Interviewer: What chemical problem does this site pose?

Designer: The target, a helix-turn-helix domain-containing protein from an unclassified Thermosynechococcus, mixes leucines and aromatic rings with many glutamines. A binder has to cover greasy surface while accommodating the polar groups beside it. All structures and binding changes here are computed predictions, not measurements.

Interviewer: The target sequence is: MARPLVLTITESSEELQRRLQHETNARQQERLQMLYWLKQGLVHSCPQIAQLLHCNESSITRWLNAYRQGGLQQLLAVKTPPEPHPPNSDGTVAGTPTRPQRV

The starting 70-residue minibinder is: SSYREVLRFLMYLQMYAVPEVREDDTDEDIRRFVRREARRRGVDMTRRQFRTVLELFIKQVRVERAKAAQ

Predicted starting complex, target first:
């Protein structure tokens, strides 16, 4: 059974709309969309949000907890679940110019 | 259409299309508007997806009308 969602959103609906209009990252758009729906009273529970966003309810719970703890900044910093790692991820140090000399 | 295409369409409606709905448009007028916009943008939705999108957009229009009346 879904419990009523209790959340205080300090940003105005207009500020959330402005952020949504300028956000280009799809994952960040979803998190902002969730807040916008909640601020506007369009949704009322985690299962409902999860169904609309086609994601796990646990992800919604995690995002809401991040927002409660650190606001929008912490919400937008939540990492996406990892995809299978490609080989040769971007972890290699690229900033070494150089010591270059060849024999 | 993928769920992400449907979400993007809903975001478009909520962020940009509310001013195109006239104050005297009925829910039926809004439904025709949403269907026309979806067709124009090539967004294919199931009946369930369309109903969900329409319901959320109508709720948004009602919220914005209530704000304007204050």

How do they meet?

Designer: Through the binder's first and third helices. Each round mutates the reference, meaning the best design so far. Mutations always refer to the binder.

Interviewer: Round one is Met11Gly with Lys67Arg. True or false: it is predicted to outperform the reference.

Designer: False, it falls far short. Met11, in helix 1, lies against the target's Gln29 and Gln33. Lys67, in helix 3, hydrogen-bonds to the target's Ser13 and forms a salt bridge with its Glu14. The variant has no reliable placement. Glycine removes a side chain and arginine reshapes a charged one, but their effects can't be separated.

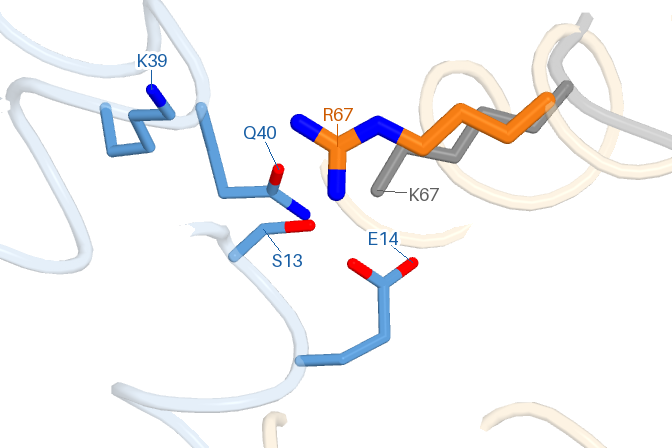
Lys67Arg, laid onto the earlier pose near the target's Ser13 and Glu14, with the old side chain gray, the new one orange and target residues blue. In every panel, a dashed line is a polar contact in that particular model; the text follows the consensus of the predictions, so the two can differ.

Interviewer: What's the verdict on Met11Arg?

Designer: Neutral, with predicted binding about unchanged. Arginine gives up methionine's contact with the target's Gln33, but meets its Leu20 and Gln29 and hydrogen-bonds to the latter. The trade seems even, and Met11 stays.

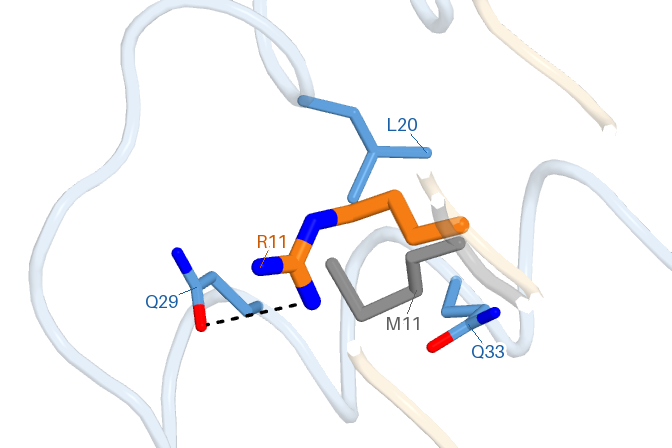
Met11Arg beside the target's Leu20, Gln29 and Gln33.

Interviewer: Would Arg48Trp with Leu56Val be a gain or a loss?

Designer: A predicted loss. Both are in helix 3. Trp48 settles against the target's Gln51, which arginine only grazes, but the shorter Val56 keeps only the target's Leu52, losing Leu42. Binder Thr52 gains contact with Leu52, while hydrogen bonds to the target's Gln17 and Gln40 disappear. Reduced hydrophobic reach may matter, though neither mutation is isolated.

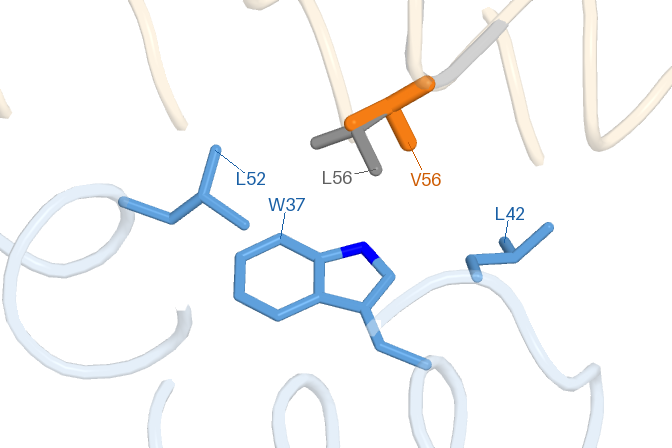
Leu56Val near the target's Trp37, Leu42 and Leu52, with the old binder laid onto the new pose.

Interviewer: Tyr3Ser with Arg4Tyr, in helix 1: is it true that this should beat the reference?

Designer: No, predicted binding is far weaker. Replacing Arg4 removes a positive charge near the target's Arg27, yet Tyr4 only brushes its Ala26 and Gln29. Ser3 still meets the target's His54, without tyrosine's broad ring, and the binder shifts. Any relief from repulsion is apparently outweighed.

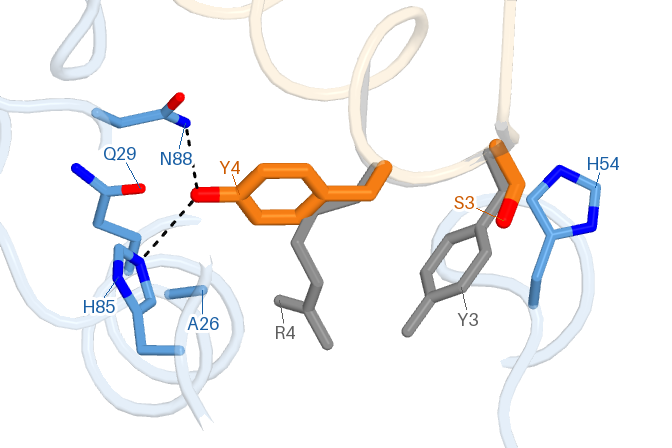
Tyr3Ser and Arg4Tyr near the target's Ala26, Gln29 and His54, with the old binder laid onto the new pose.

Interviewer: What's the verdict on Leu7Ala with Leu56Lys?

Designer: Strongly unfavourable in the prediction. Leu7, in helix 1, covers the target's Trp37 and Leu53, while Leu56 covers its Leu42 and Leu52. No dependable bound arrangement emerges for the variant. Shrinking one hydrophobic contact and charging another could each be costly.

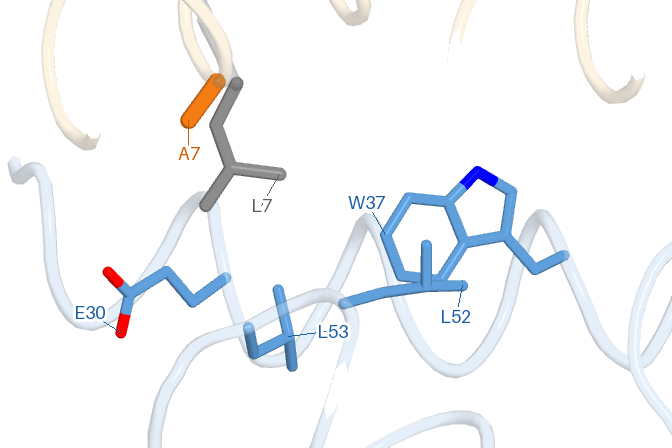
Leu7Ala, laid onto the earlier pose near the target's Trp37, Leu52 and Leu53.

Interviewer: Gln60His: gain or loss?

Designer: A loss in modelled binding. Gln60, in helix 3, hydrogen-bonds to the target's Tyr36 and rests against that residue and Leu42. Histidine keeps the packing but not the bond, perhaps because its rigid ring can't position a polar atom suitably. Binder Met11 also loses the target's Gln29.

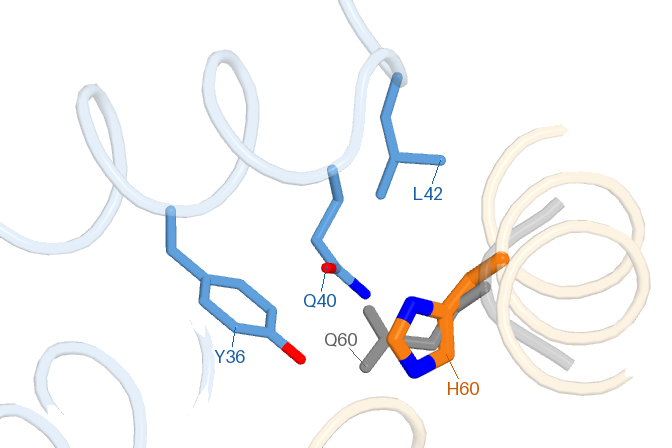
Gln60His beside the target's Tyr36, Gln40 and Leu42.

Interviewer: True or false: Tyr3Arg is expected to outperform the reference.

Designer: False, it should underperform. Arginine still meets the target's His54, but binder Leu56 loses the target's Leu42. An aromatic ring may suit the histidine better than a flexible, charged chain, although the contacts don't establish that.

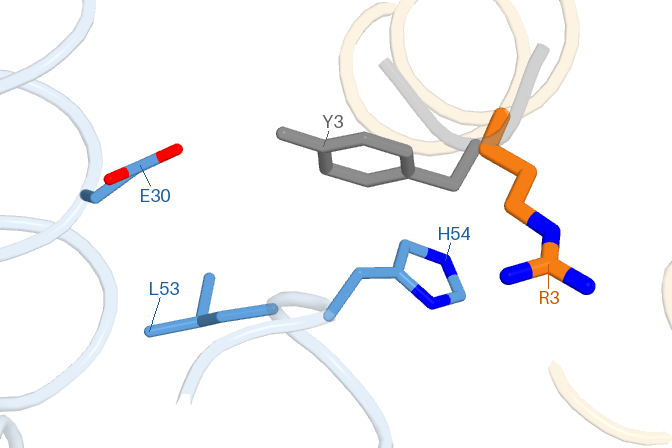
Tyr3Arg near the target's Glu30, Leu53 and His54.

Interviewer: And the verdict on Leu10Gln with Ala17Gly?

Designer: Favourable: predicted binding improves, and this becomes the reference. Both sit in helix 1. Leu10 lies against the target's Trp37, whereas Gln10 only skims Trp37 and Leu52. Position 17 has no lasting contact either way. The binder shifts, bringing its Leu56 onto Trp37, while its Gln14 loses a hydrogen bond to Trp37 and its Met15 leaves the target's Gln17. The new seating may fit better, but neither mutation can take the credit alone.

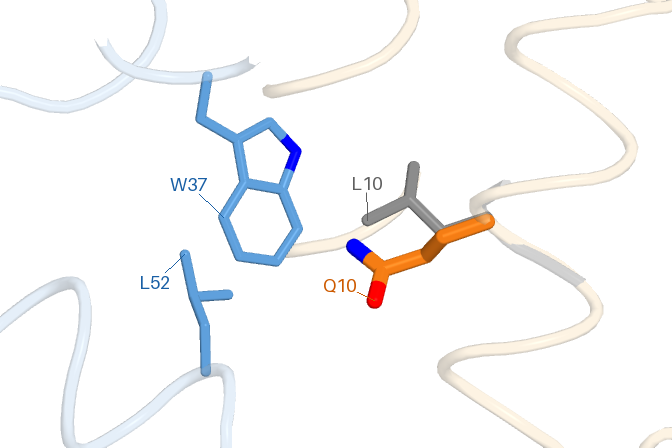
Leu10Gln near the target's Trp37 and Leu52, with the old binder laid onto the new pose.

Interviewer: Would Gln60Glu be a gain or a loss?

Designer: Neither, by prediction, so Gln60 stays. Glutamate keeps the hydrogen bond to the target's Tyr36 and the contact with its Leu42, and also leans on Tyr36. The pose moves, and binder Met11 loses the target's Gln33. Taken with histidine, this suggests the bond matters more than the charge.

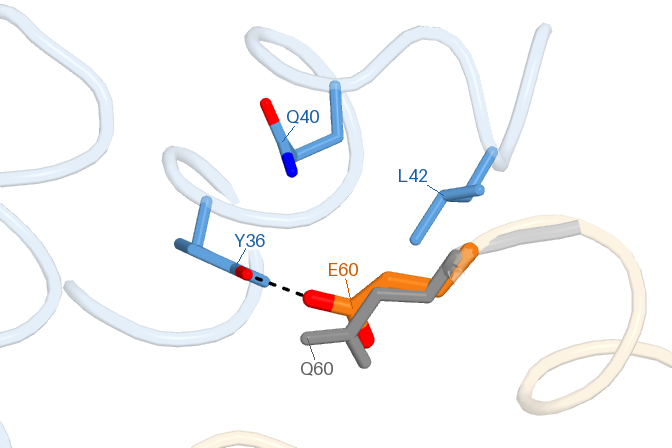
Gln60Glu beside the target's Tyr36, Gln40 and Leu42.

Interviewer: True or false: Arg8Lys with Met11Glu should bind better than the reference.

Designer: False, it is predicted to be far worse. In helix 1, Arg8 has no stable partner, and Lys8 only grazes the target's Gln29. Glu11 abandons the target's Gln29 and Gln33 for its Leu20 and a hydrogen bond to the backbone of Gln21. The binder shifts, and its Arg4 meets the target's Ala26. A carboxylate beside leucine may be costly, but the pairing leaves the cause open.

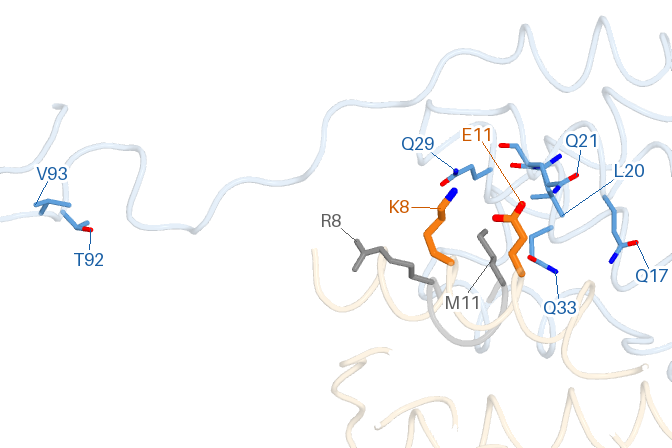
Met11Glu and Arg8Lys near the target's Leu20, Gln21, Gln29 and Gln33.

Interviewer: What's the verdict on Tyr16Trp with Val63Ile?

Designer: Unfavourable, with weaker predicted binding. Tyr16, in helix 1, has no steady partner in this reference, and tryptophan hardly reaches the target's Gln21. In helix 3, Ile63 skims the target's Gln40 and Leu42 just as valine does. The pose changes and binder Leu7 meets the target's Gln33, but the contacts don't explain the decline.

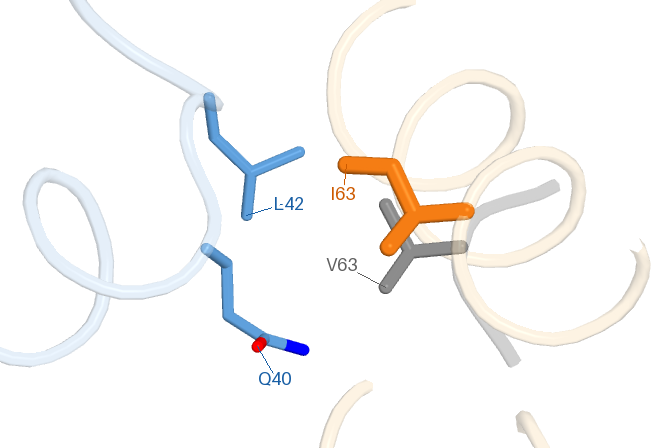
Val63Ile beside the target's Gln40 and Leu42.

Interviewer: Met11Arg on the current reference: gain or loss?

Designer: A predicted gain, and it is carried forward. Arginine exchanges methionine's packing against the target's Gln29 and Gln33 for a hydrogen bond to Gln29. Binder Gln10 now rests on the target's Trp37 and binder Tyr16 hydrogen-bonds to its Gln21, though binder Gln60 loses Leu42. This mutation ties on the starting design, so its benefit seems to depend on Leu10Gln, Ala17Gly or both.

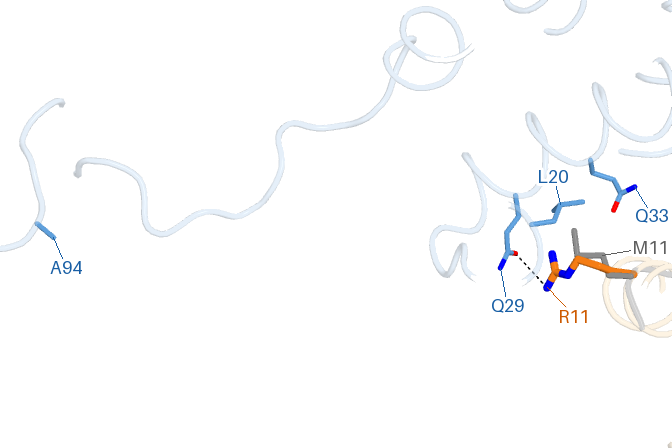
Met11Arg near the target's Leu20, Gln29 and Gln33.

Interviewer: True or false: Gln14Pro is predicted to outperform the reference.

Designer: False, by a wide margin. Binder Gln14 hydrogen-bonds to the target's Gln17 and Gln33 and lies against its Tyr36. With proline, no credible pose is found. Proline lacks the backbone NH that a helix needs, so it probably distorts helix 1 besides removing the side-chain bonds.

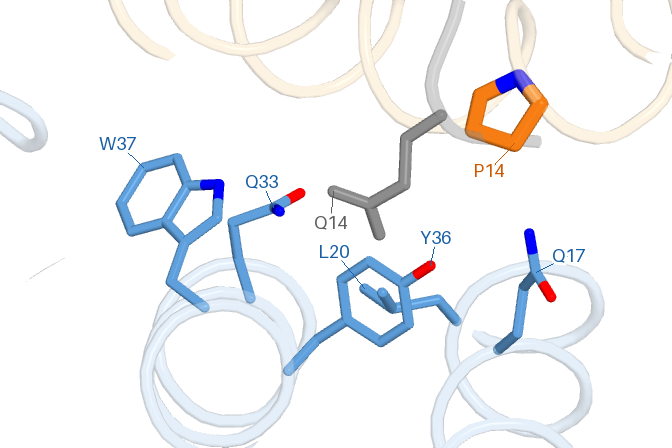
Gln14Pro among the target's Gln17, Leu20, Gln33, Tyr36 and Trp37.

Interviewer: What's the verdict on Arg11Asn?

Designer: Very unfavourable for predicted binding. Asparagine loses the hydrogen bond to the target's Gln29 and scarcely reaches its Gln33. The binder moves, gaining contacts with the target's Glu30 and Leu42, but losing Met15's contact with Leu20 and hydrogen bonds to Gln17 and Ser13. Asparagine is probably too short to span the gap.

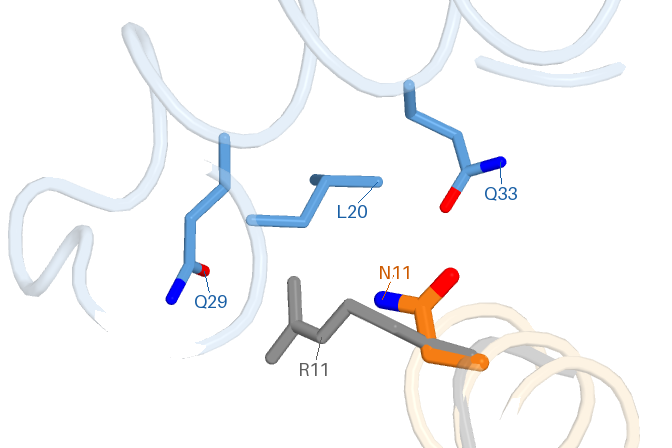
Arg11Asn near the target's Leu20, Gln29 and Gln33.

Interviewer: Would Tyr3Trp be a gain or a loss?

Designer: Neither: predicted binding is about the same, and Tyr3 stays. Tryptophan keeps the contact with the target's His54 despite a shift in pose. That fits a preference for an aromatic ring, with no reward for a bigger one.

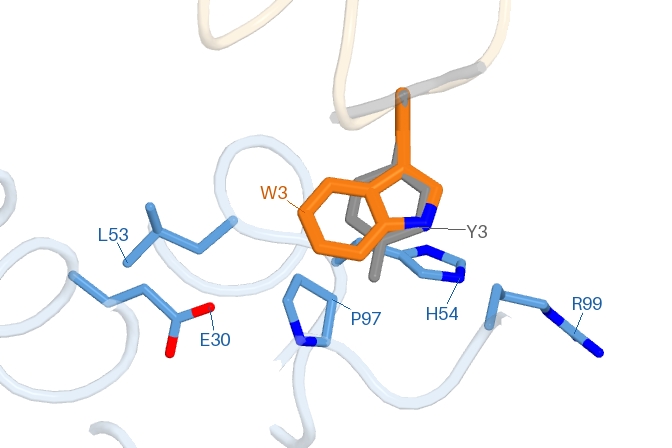
Tyr3Trp near the target's Leu53 and His54, with the old binder laid onto the new pose.

Interviewer: True or false: Gln14Ile should outperform the reference.

Designer: True, predicted binding improves, making it the reference. Isoleucine gives up glutamine's side-chain hydrogen bonds, keeps the backbone bond to the target's Gln17, and nestles against its Leu20, Gln33 and Tyr36. That Gln33 also gains a hydrogen bond to binder Leu7's backbone and contact with binder Arg11. Binder Gln10 and Lys59 lose contacts, and Tyr16 trades its bond for packing. Hydrophobic filling seems to outweigh these losses, provided the helix stays intact.

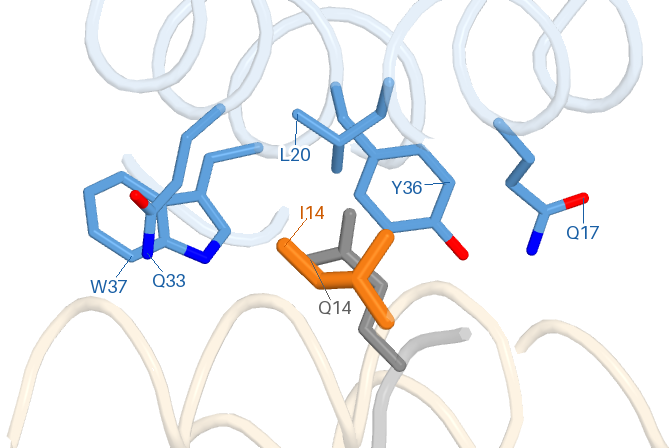
Gln14Ile among the target's Gln17, Leu20, Gln33, Tyr36 and Trp37.

Interviewer: Which design is best overall?

Designer: That one, carrying Leu10Gln, Met11Arg, Gln14Ile and Ala17Gly. It is predicted to bind far better than the start, with a confidently modelled interface.

Its sequence is: SSYREVLRFQRYLIMYGVPEVREDDTDEDIRRFVRREARRRGVDMTRRQFRTVLELFIKQVRVERAKAAQ

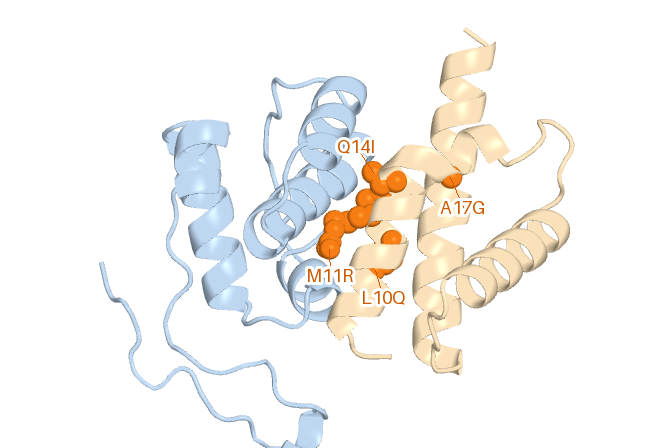
The whole final complex, with the target pale blue, the binder pale orange and side chains that differ from the start as orange spheres.

Interviewer: So what does this target want from a binder?

Designer: In helix 1, the predictions favor hydrophobic Ile14 against the target's Leu20 and Tyr36, and a long side chain at 11, best arginine alongside Gln10 and Gly17, reaching the target's Gln29 and Gln33. They favor an aromatic residue at 3 for the target's His54. Binder Met15 and Tyr16 add contact with its Gln21.

In helix 3, they favor glutamine or glutamate at 60, bonding to the target's Tyr36. Binder Glu64 bonds to the target's Gln40, despite nearby repulsion from its Glu14, and binder Lys67 engages Ser13 and Glu14. Binder leucines 7 and 56 cover the target's Trp37, Leu42, Leu52 and Leu53, and look worth keeping, though the evidence comes only from paired mutations.

The predictions argue against proline at 14, short side chains at 11, arginine at 3 and histidine at 60 and, less certainly, against shrinking or charging those leucines.